Researcher: The target is a cryptochrome/photolyase family protein from Chryseobacterium, possibly one domain of it.

Target: MAKTVKHTAQLIFPHQLFEDTDYLDKSQPVFLIEEFLFFRQYSFHQQKIAFHRATMKFYENELKKAGFEVEYIESSSKFSDIRNLILKLEKENFTTIK

Starting binder: SRSRKAYYLYAELMERFKNDPELQELVKRLVKKMSEIPEFDENEVYIILSPLLFAAKRKSPGAKEFIELLIKILDKIEKAQQ

Structure prediction before any mutation:
């Protein structure tokens, strides 16, 4: 951290699909986001929300074990709303979001 | 094309689990149960395959417990539909 300038926020959303995870850069932080509209859309399907949360939590743990800096943003956070998240990232001096 | 990408991820995952037939069987059960529940679409299969492949590439333990948890959740979803 102290030796690496943080300028790229690497966002992972529940519906974001990748063939492979090799695109992730370990020198830049990863944000796992329980996106507000997605998780509210499933508010009447508690078991489907549990399925997606379990998957996101597994991924968080695996990324941390691999040495990634990970911030997990829960659906209850105001930052689970992409509009608020962008403002937060700007204030933290991120210049690139991918 | 989405089904081809999901098949590719699945095939690679199964190759990495080739020495663990119990784990291979659990993955097969998980994907089969997801395909039988109408509320799950093809994109949601990608969501579970990518983290599993990430873990498999690193030979990280814990995939069995994760898959078993997901199967239990799917069982509850199936019961709620009856």

Modeller: Every structure and every binding outcome discussed here is computed by a model; none is measured.

Researcher: Trial 1 combines F40Y, A55I and G62L in the binder. F40 sits in the loop before helix 3, A55 in helix 3 and G62 in helix 4. What happens?

Modeller: It is predicted to bind far worse than the starting design, which stays the running best. There, binder F40 lies against target K48 and F51, A55 touches target F58 and E62, and G62 only grazes F58. With the three mutations the model finds no reliable placement, so there are no new contacts to read. Extra bulk at A55 may be part of the problem, but the trial doesn't separate the three.

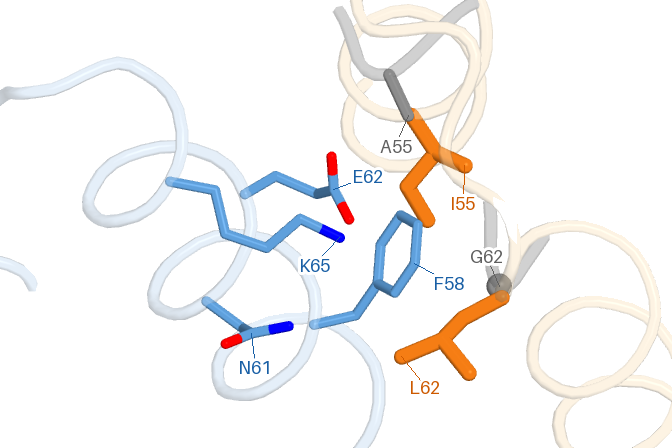
Binder mutations G62L and A55I, laid onto the earlier design's pose, near target F58, N61, E62 and K65; old side chains are gray, new ones orange and target residues blue. Throughout, dashed lines are the polar contacts of just the one model drawn; some don't hold up in repeat predictions, and the text doesn't count them.

Researcher: Trial 2 makes S50N + P51V + F54L, all in helix 3.

Modeller: This one comes out ahead in the prediction, and all three mutations carry forward. S50 hardly meets the target, whereas N50 rests on target F18 and E19 and its side chain hydrogen-bonds to the backbone of E19. V51 keeps P51's contacts with target F58 and Y59 and adds L17 and T55. L54 gives up some of F54's greasy contacts but keeps T21, Y59 and E62 and gains E19. The new contacts at 50 and 51 may outweigh the losses at 54, though credit can't be divided.

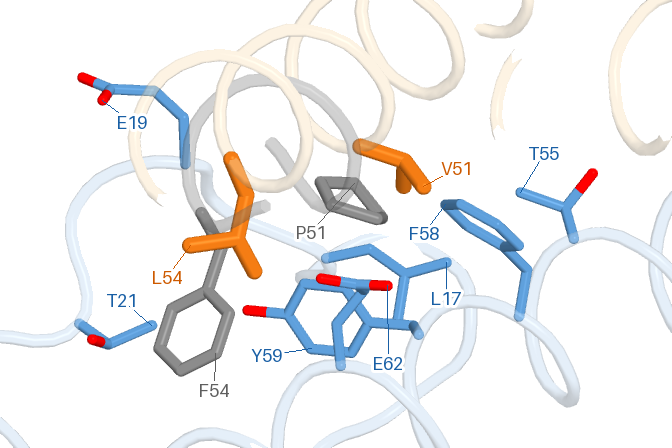
Binder mutations F54L and P51V near target L17, E19, T21, T55, F58, Y59 and E62.

Researcher: In trial 3, E39I changes the loop, while L69F + L70F put aromatic rings in helix 4.

Modeller: The model sees no real difference from the running best, so none is kept. E39 loses its backbone hydrogen bond to target K48, and I39 leans on target Q47 instead. F70 keeps L70's contact with target F51 and adds A54; position 69 stays at the edge of A54. Gains and losses may simply offset each other.

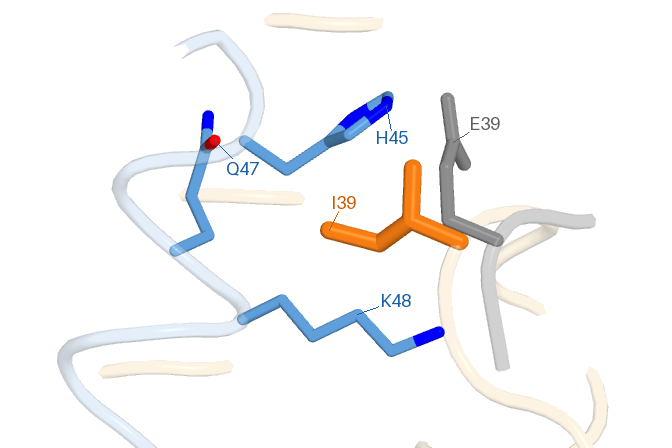
Binder mutation E39I near target H45, Q47 and K48.

Researcher: Trial 4 is L53H + L70Y + L74F: one mutation in helix 3, two in helix 4.

Modeller: It is much less likely to bind, by the model, and the running best stands. L53 touches target E19, while L70 and L74 both rest against target F51. The mutant has no dependable predicted placement, so its contacts can't be compared. Histidine and tyrosine bring polarity to positions held by leucine, which may hurt, but no single mutation can be blamed.

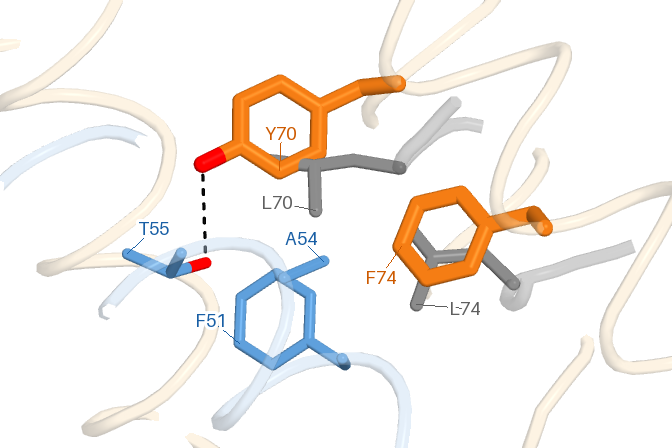
Binder mutations L70Y and L74F near target F51, A54 and T55.

Researcher: Trial 5 has a single mutation, G62E, in helix 4.

Modeller: G62E is predicted to bind better, and it joins the running best. G62 only brushes target F58. Binder E62 forms a salt bridge with target K65, although it also sits near the like-charged target E62. The attraction to K65 probably outweighs that repulsion. Elsewhere, binder E44 gains hydrogen bonds to target Y42 and H52. Because the mutation is alone, the gain belongs to it.

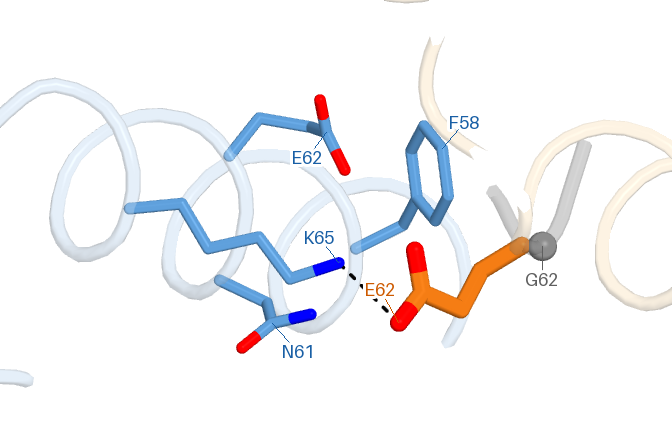
Binder mutation G62E near target F58, N61, E62 and K65.

Researcher: Trial 6 pairs R58S in helix 3 with E62A + L74I in helix 4.

Modeller: The prediction puts it far behind the running best, which is unchanged. R58 has a salt bridge with target E62 and lies along K65 and A66; S58 keeps only a hydrogen bond to E62. A62 touches target F58 and N61 but loses the salt bridge with K65. I74 still meets target F51. Losing two charge pairs is a plausible reason, with the three mutations untested separately.

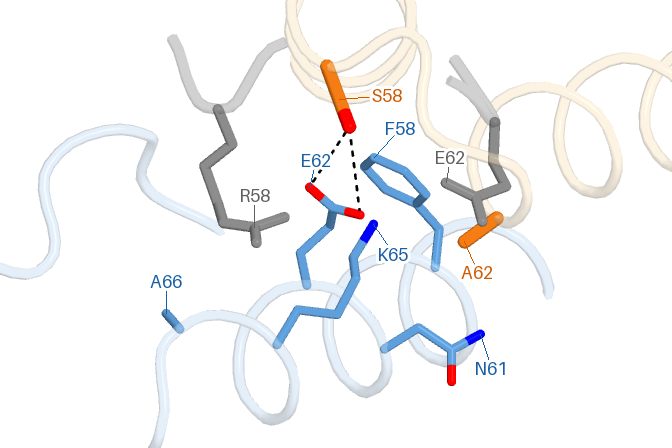
Binder mutations E62A and R58S near target F58, N61, E62, K65 and A66.

Researcher: Trial 7 tries smaller or greasier side chains: F40I + V51A + E62L.

Modeller: It is predicted to bind far worse, so nothing carries over. In the running best, F40 covers target K48 and F51, V51 reaches L17, T55, F58 and Y59, and binder E62 pairs with K65. The model can't place the mutant with any certainty. Alanine offers less greasy surface than valine, and leucine can't form a salt bridge; either could contribute.

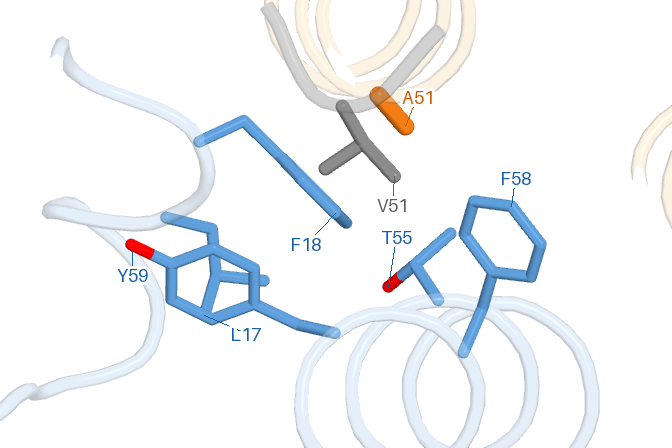
Binder mutation V51A near target L17, F18, T55, F58 and Y59.

Researcher: In trial 8, M34L is in helix 2, L54N in helix 3 and F66L in helix 4.

Modeller: The trio comes out behind in the prediction, and the running best holds. L34 keeps M34's contact with target F51. N54 gains a side-chain hydrogen bond to the backbone of target E19 and still touches E19 and Y59, but loses T21. L66 keeps F58 and loses T55. Nearby, binder I48 loses F51 and T55. The new hydrogen bond may not repay the lost greasy contact.

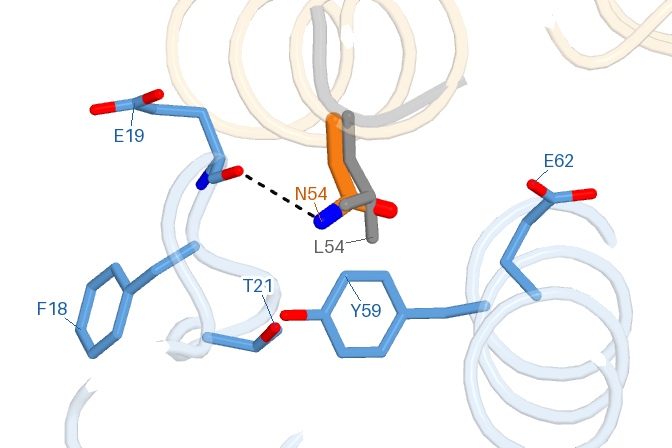
Binder mutation L54N near target F18, E19, T21, Y59 and E62.

Researcher: Trial 9 tests another polar side chain at 54, with L9Y + L54T + L70V.

Modeller: By the model, this is far less likely to bind than the running best, which remains. T54 hydrogen-bonds through its side chain to the backbone of target F18 and E19 and keeps Y59, but no longer rests on E19 or T21. Y9 stays at the edge of E19, and V70 still meets F51. Binder V51 also loses T55 and Y59. Reduced greasy contact may again be the cost, but the mutations aren't isolated.

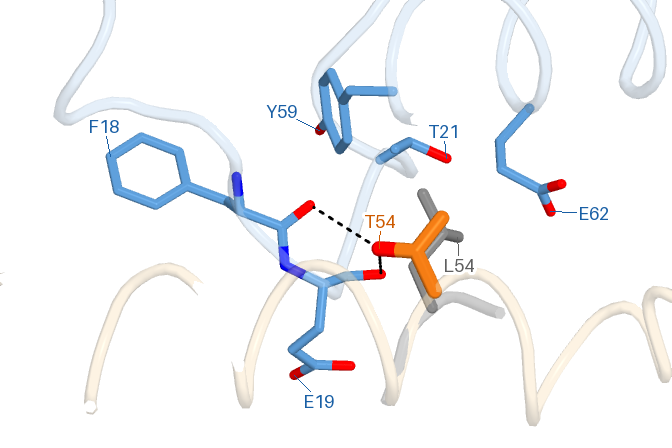
Binder mutation L54T near target F18, E19, T21, Y59 and E62.

Researcher: Trial 10 has R58Q in helix 3 and K64P + A80Q in helix 4.

Modeller: It is predicted to bind better, and all three mutations enter the running best. R58's salt bridge with target E62 gives way to hydrogen bonds from Q58 to E62's side chain and backbone; the contacts with K65 and A66 go. Removing a positive charge beside K65 may help. P64, like K64, has no steady target contact, and Q80 just reaches target Q47. The gain belongs to the group.

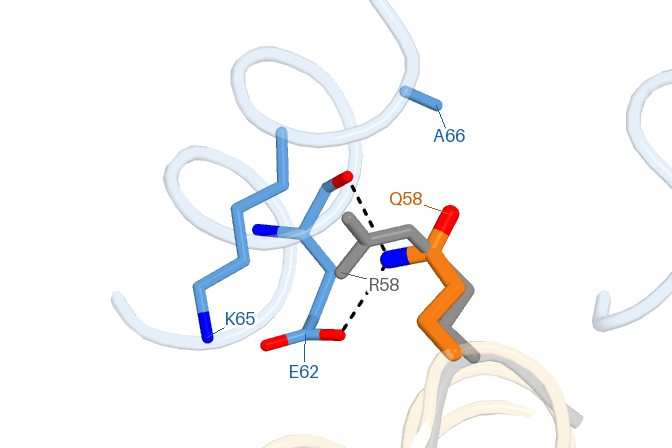
Binder mutation R58Q near target E62, K65 and A66.

Researcher: Trial 11 adds a positive charge in helix 1 with E12R, plus L23K + A63L in helices 2 and 4.

Modeller: Its predicted binding is about level with the running best, so the mutations are dropped. E12 has no steady contact, while R12 forms a salt bridge with target E19. K23 still meets nothing, and L63 stays at the edge of F58. Binder K57 already pairs with E19, so a second positive partner may add little.

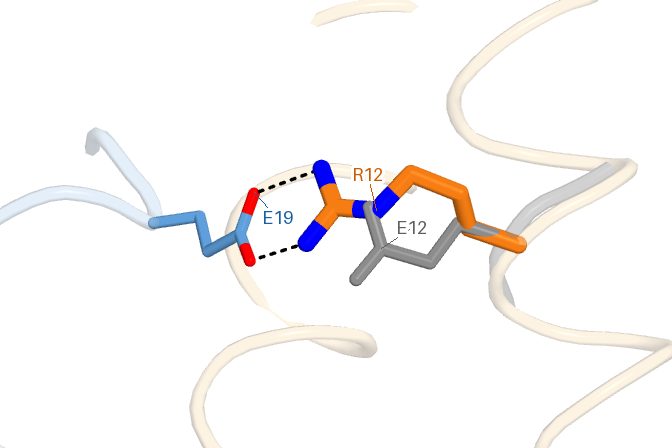
Binder mutation E12R near target E19.

Researcher: Trial 12 is I47T alone, in helix 3.

Modeller: The prediction hardly moves, and I47 stays in the running best. I47 touches target H15 and L17; the smaller T47 keeps only L17. Binder N50 loses its packing against E19 and V51 loses T55, while binder R16 gains a salt bridge with E19. These changes may balance.

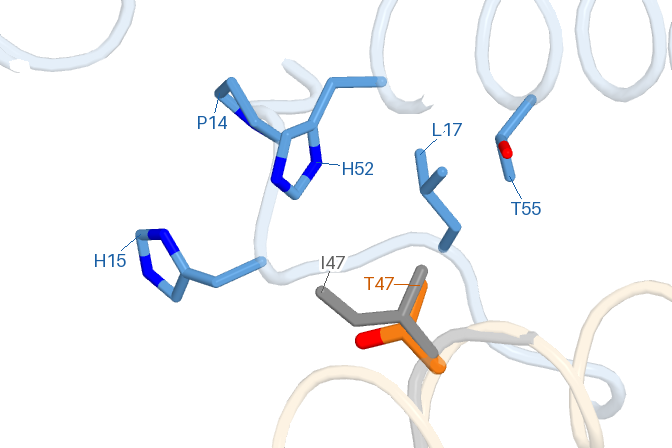
Binder mutation I47T near target P14, H15, L17, H52 and T55.

Researcher: Trial 13 returns to three earlier positions with F40V + E62S + L74Y.

Modeller: It is predicted to bind worse, leaving the running best in place. V40 loses target F51 and only skims K48. S62 loses the salt bridge with K65, keeping slight contact there and with F58. Y74 still rests on F51, but binder M34 no longer does. Less ring surface at 40 and a missing charge at 62 are both plausible causes.

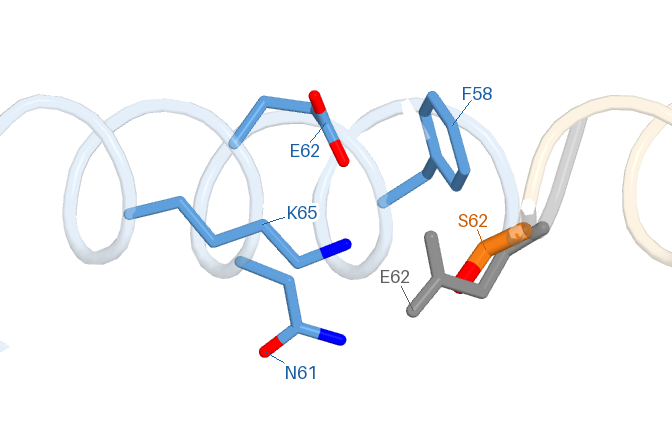
Binder mutation E62S near target F58, N61, E62 and K65.

Researcher: What does E25R in helix 2, the only mutation of trial 14, do?

Modeller: Nothing noticeable: the model rates it about equal to the running best, and it isn't kept. Neither E25 nor R25 has a steady target contact, which probably explains why even a charge reversal matters little.

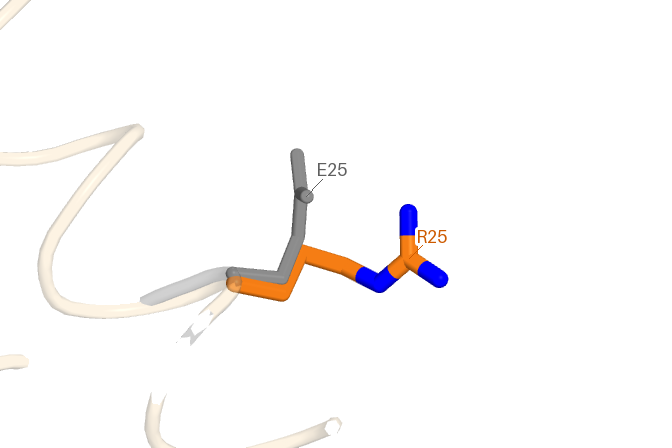
Binder mutation E25R, with no target residue close enough to be drawn.

Researcher: Trial 15 trims helix 3 with E44D + A55G and changes helix 4 with I77M.

Modeller: It is about as likely to bind as the running best, by the model, so the latter stays. D44 keeps the salt bridge with target K48 but loses Y42 and H52. G55 only grazes F58 and E62. M77 keeps Q47 and exchanges H45 for K48. The contacts don't clearly explain why these losses cost so little.

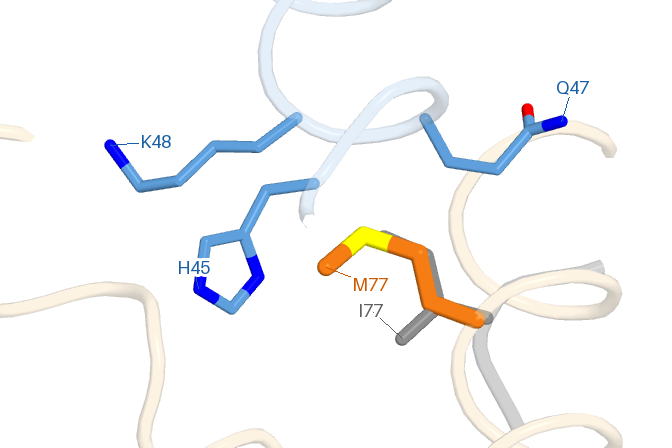
Binder mutation I77M near target H45, Q47 and K48.

Researcher: Trial 16 brings back F40Y, now with E44D + F66S.

Modeller: Again there is no clear predicted change, and the running best is kept. Y40 holds target F51, loses K48 and gains contact and a hydrogen bond with H52. D44 loses its bonds to Y42 and K48, but binder E39 picks up a salt bridge with K48. S66 keeps F58 and loses T55. New polar contacts may compensate for the losses.

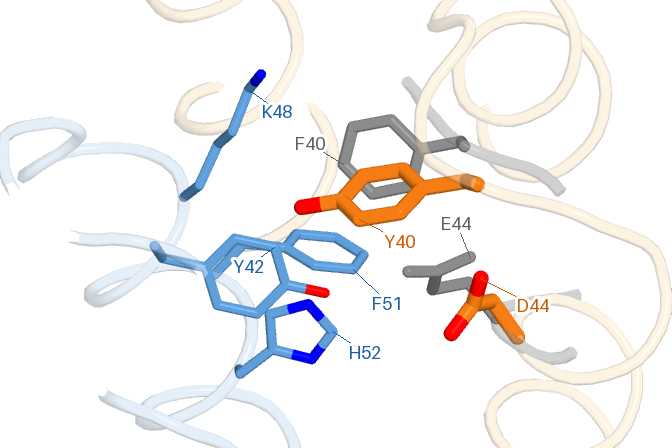
Binder mutations F40Y and E44D near target Y42, K48, F51 and H52.

Researcher: And trial 17, the single mutation Q80L in helix 4?

Modeller: Q80L is predicted to bind worse, so Q80 stays. Both side chains lie at the edge of target Q47, and the only other change is added contact between binder E44 and K48. The contacts don't explain the drop.

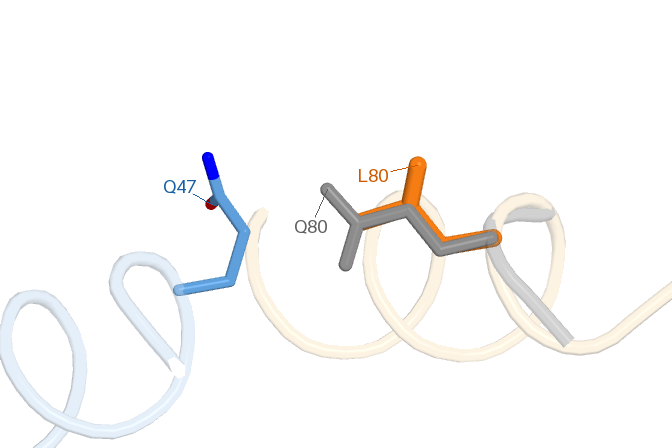
Binder mutation Q80L near target Q47.

Researcher: Which design is the overall best?

Modeller: The one from trial 10, carrying S50N + P51V + F54L + G62E + R58Q + K64P + A80Q. It is predicted to bind far better than the starting design.

Final binder: SRSRKAYYLYAELMERFKNDPELQELVKRLVKKMSEIPEFDENEVYIILNVLLLAAKQKSPEAPEFIELLIKILDKIEKQQQ

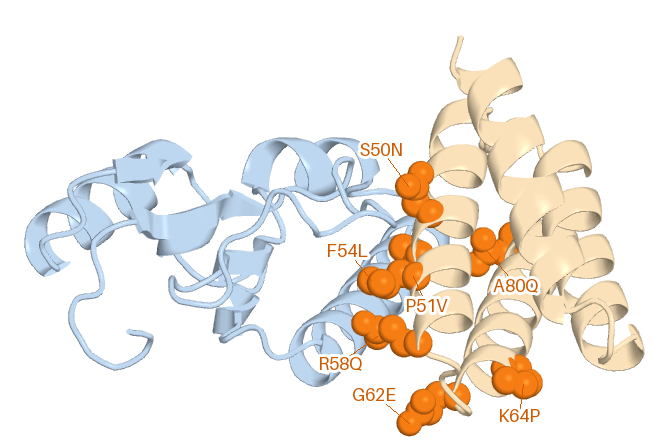
The whole final complex, with the target pale blue, the binder pale orange and side chains that differ from the start shown as orange spheres.

Researcher: What does this target want from a binder?

Modeller: The predictions favor a greasy helix 3 and helix 4 around target F51, T55, F58 and Y59, edged with matched polar and charged groups. V51 and L54 serve the greasy part; alanine at 51 and asparagine or threonine at 54 appear only in losing groups. L70 and L74 meet F51. Phenylalanine at 70 is tolerated, but every group changing L74 loses, without proving that L74 is the cause.

At 62, glutamate is the clearest choice, since G62E wins alone by facing target K65. Leucine, alanine and serine there all occur in losing combinations. Near target E19 and E62, N50 and Q58 offer useful hydrogen bonds, though each arrived with other mutations. Q80 is favored over leucine for reasons the contacts don't show.

An aromatic ring at 40 looks sensible: tyrosine is tolerated in one combination and fails in another, while isoleucine and valine appear only in losing ones. Positions 44, 47 and 77 seem more forgiving. The predictions advise against giving up the charge pair with K65 or greasy contact at 54, and against expecting much from a new charge far from the target, as at 25.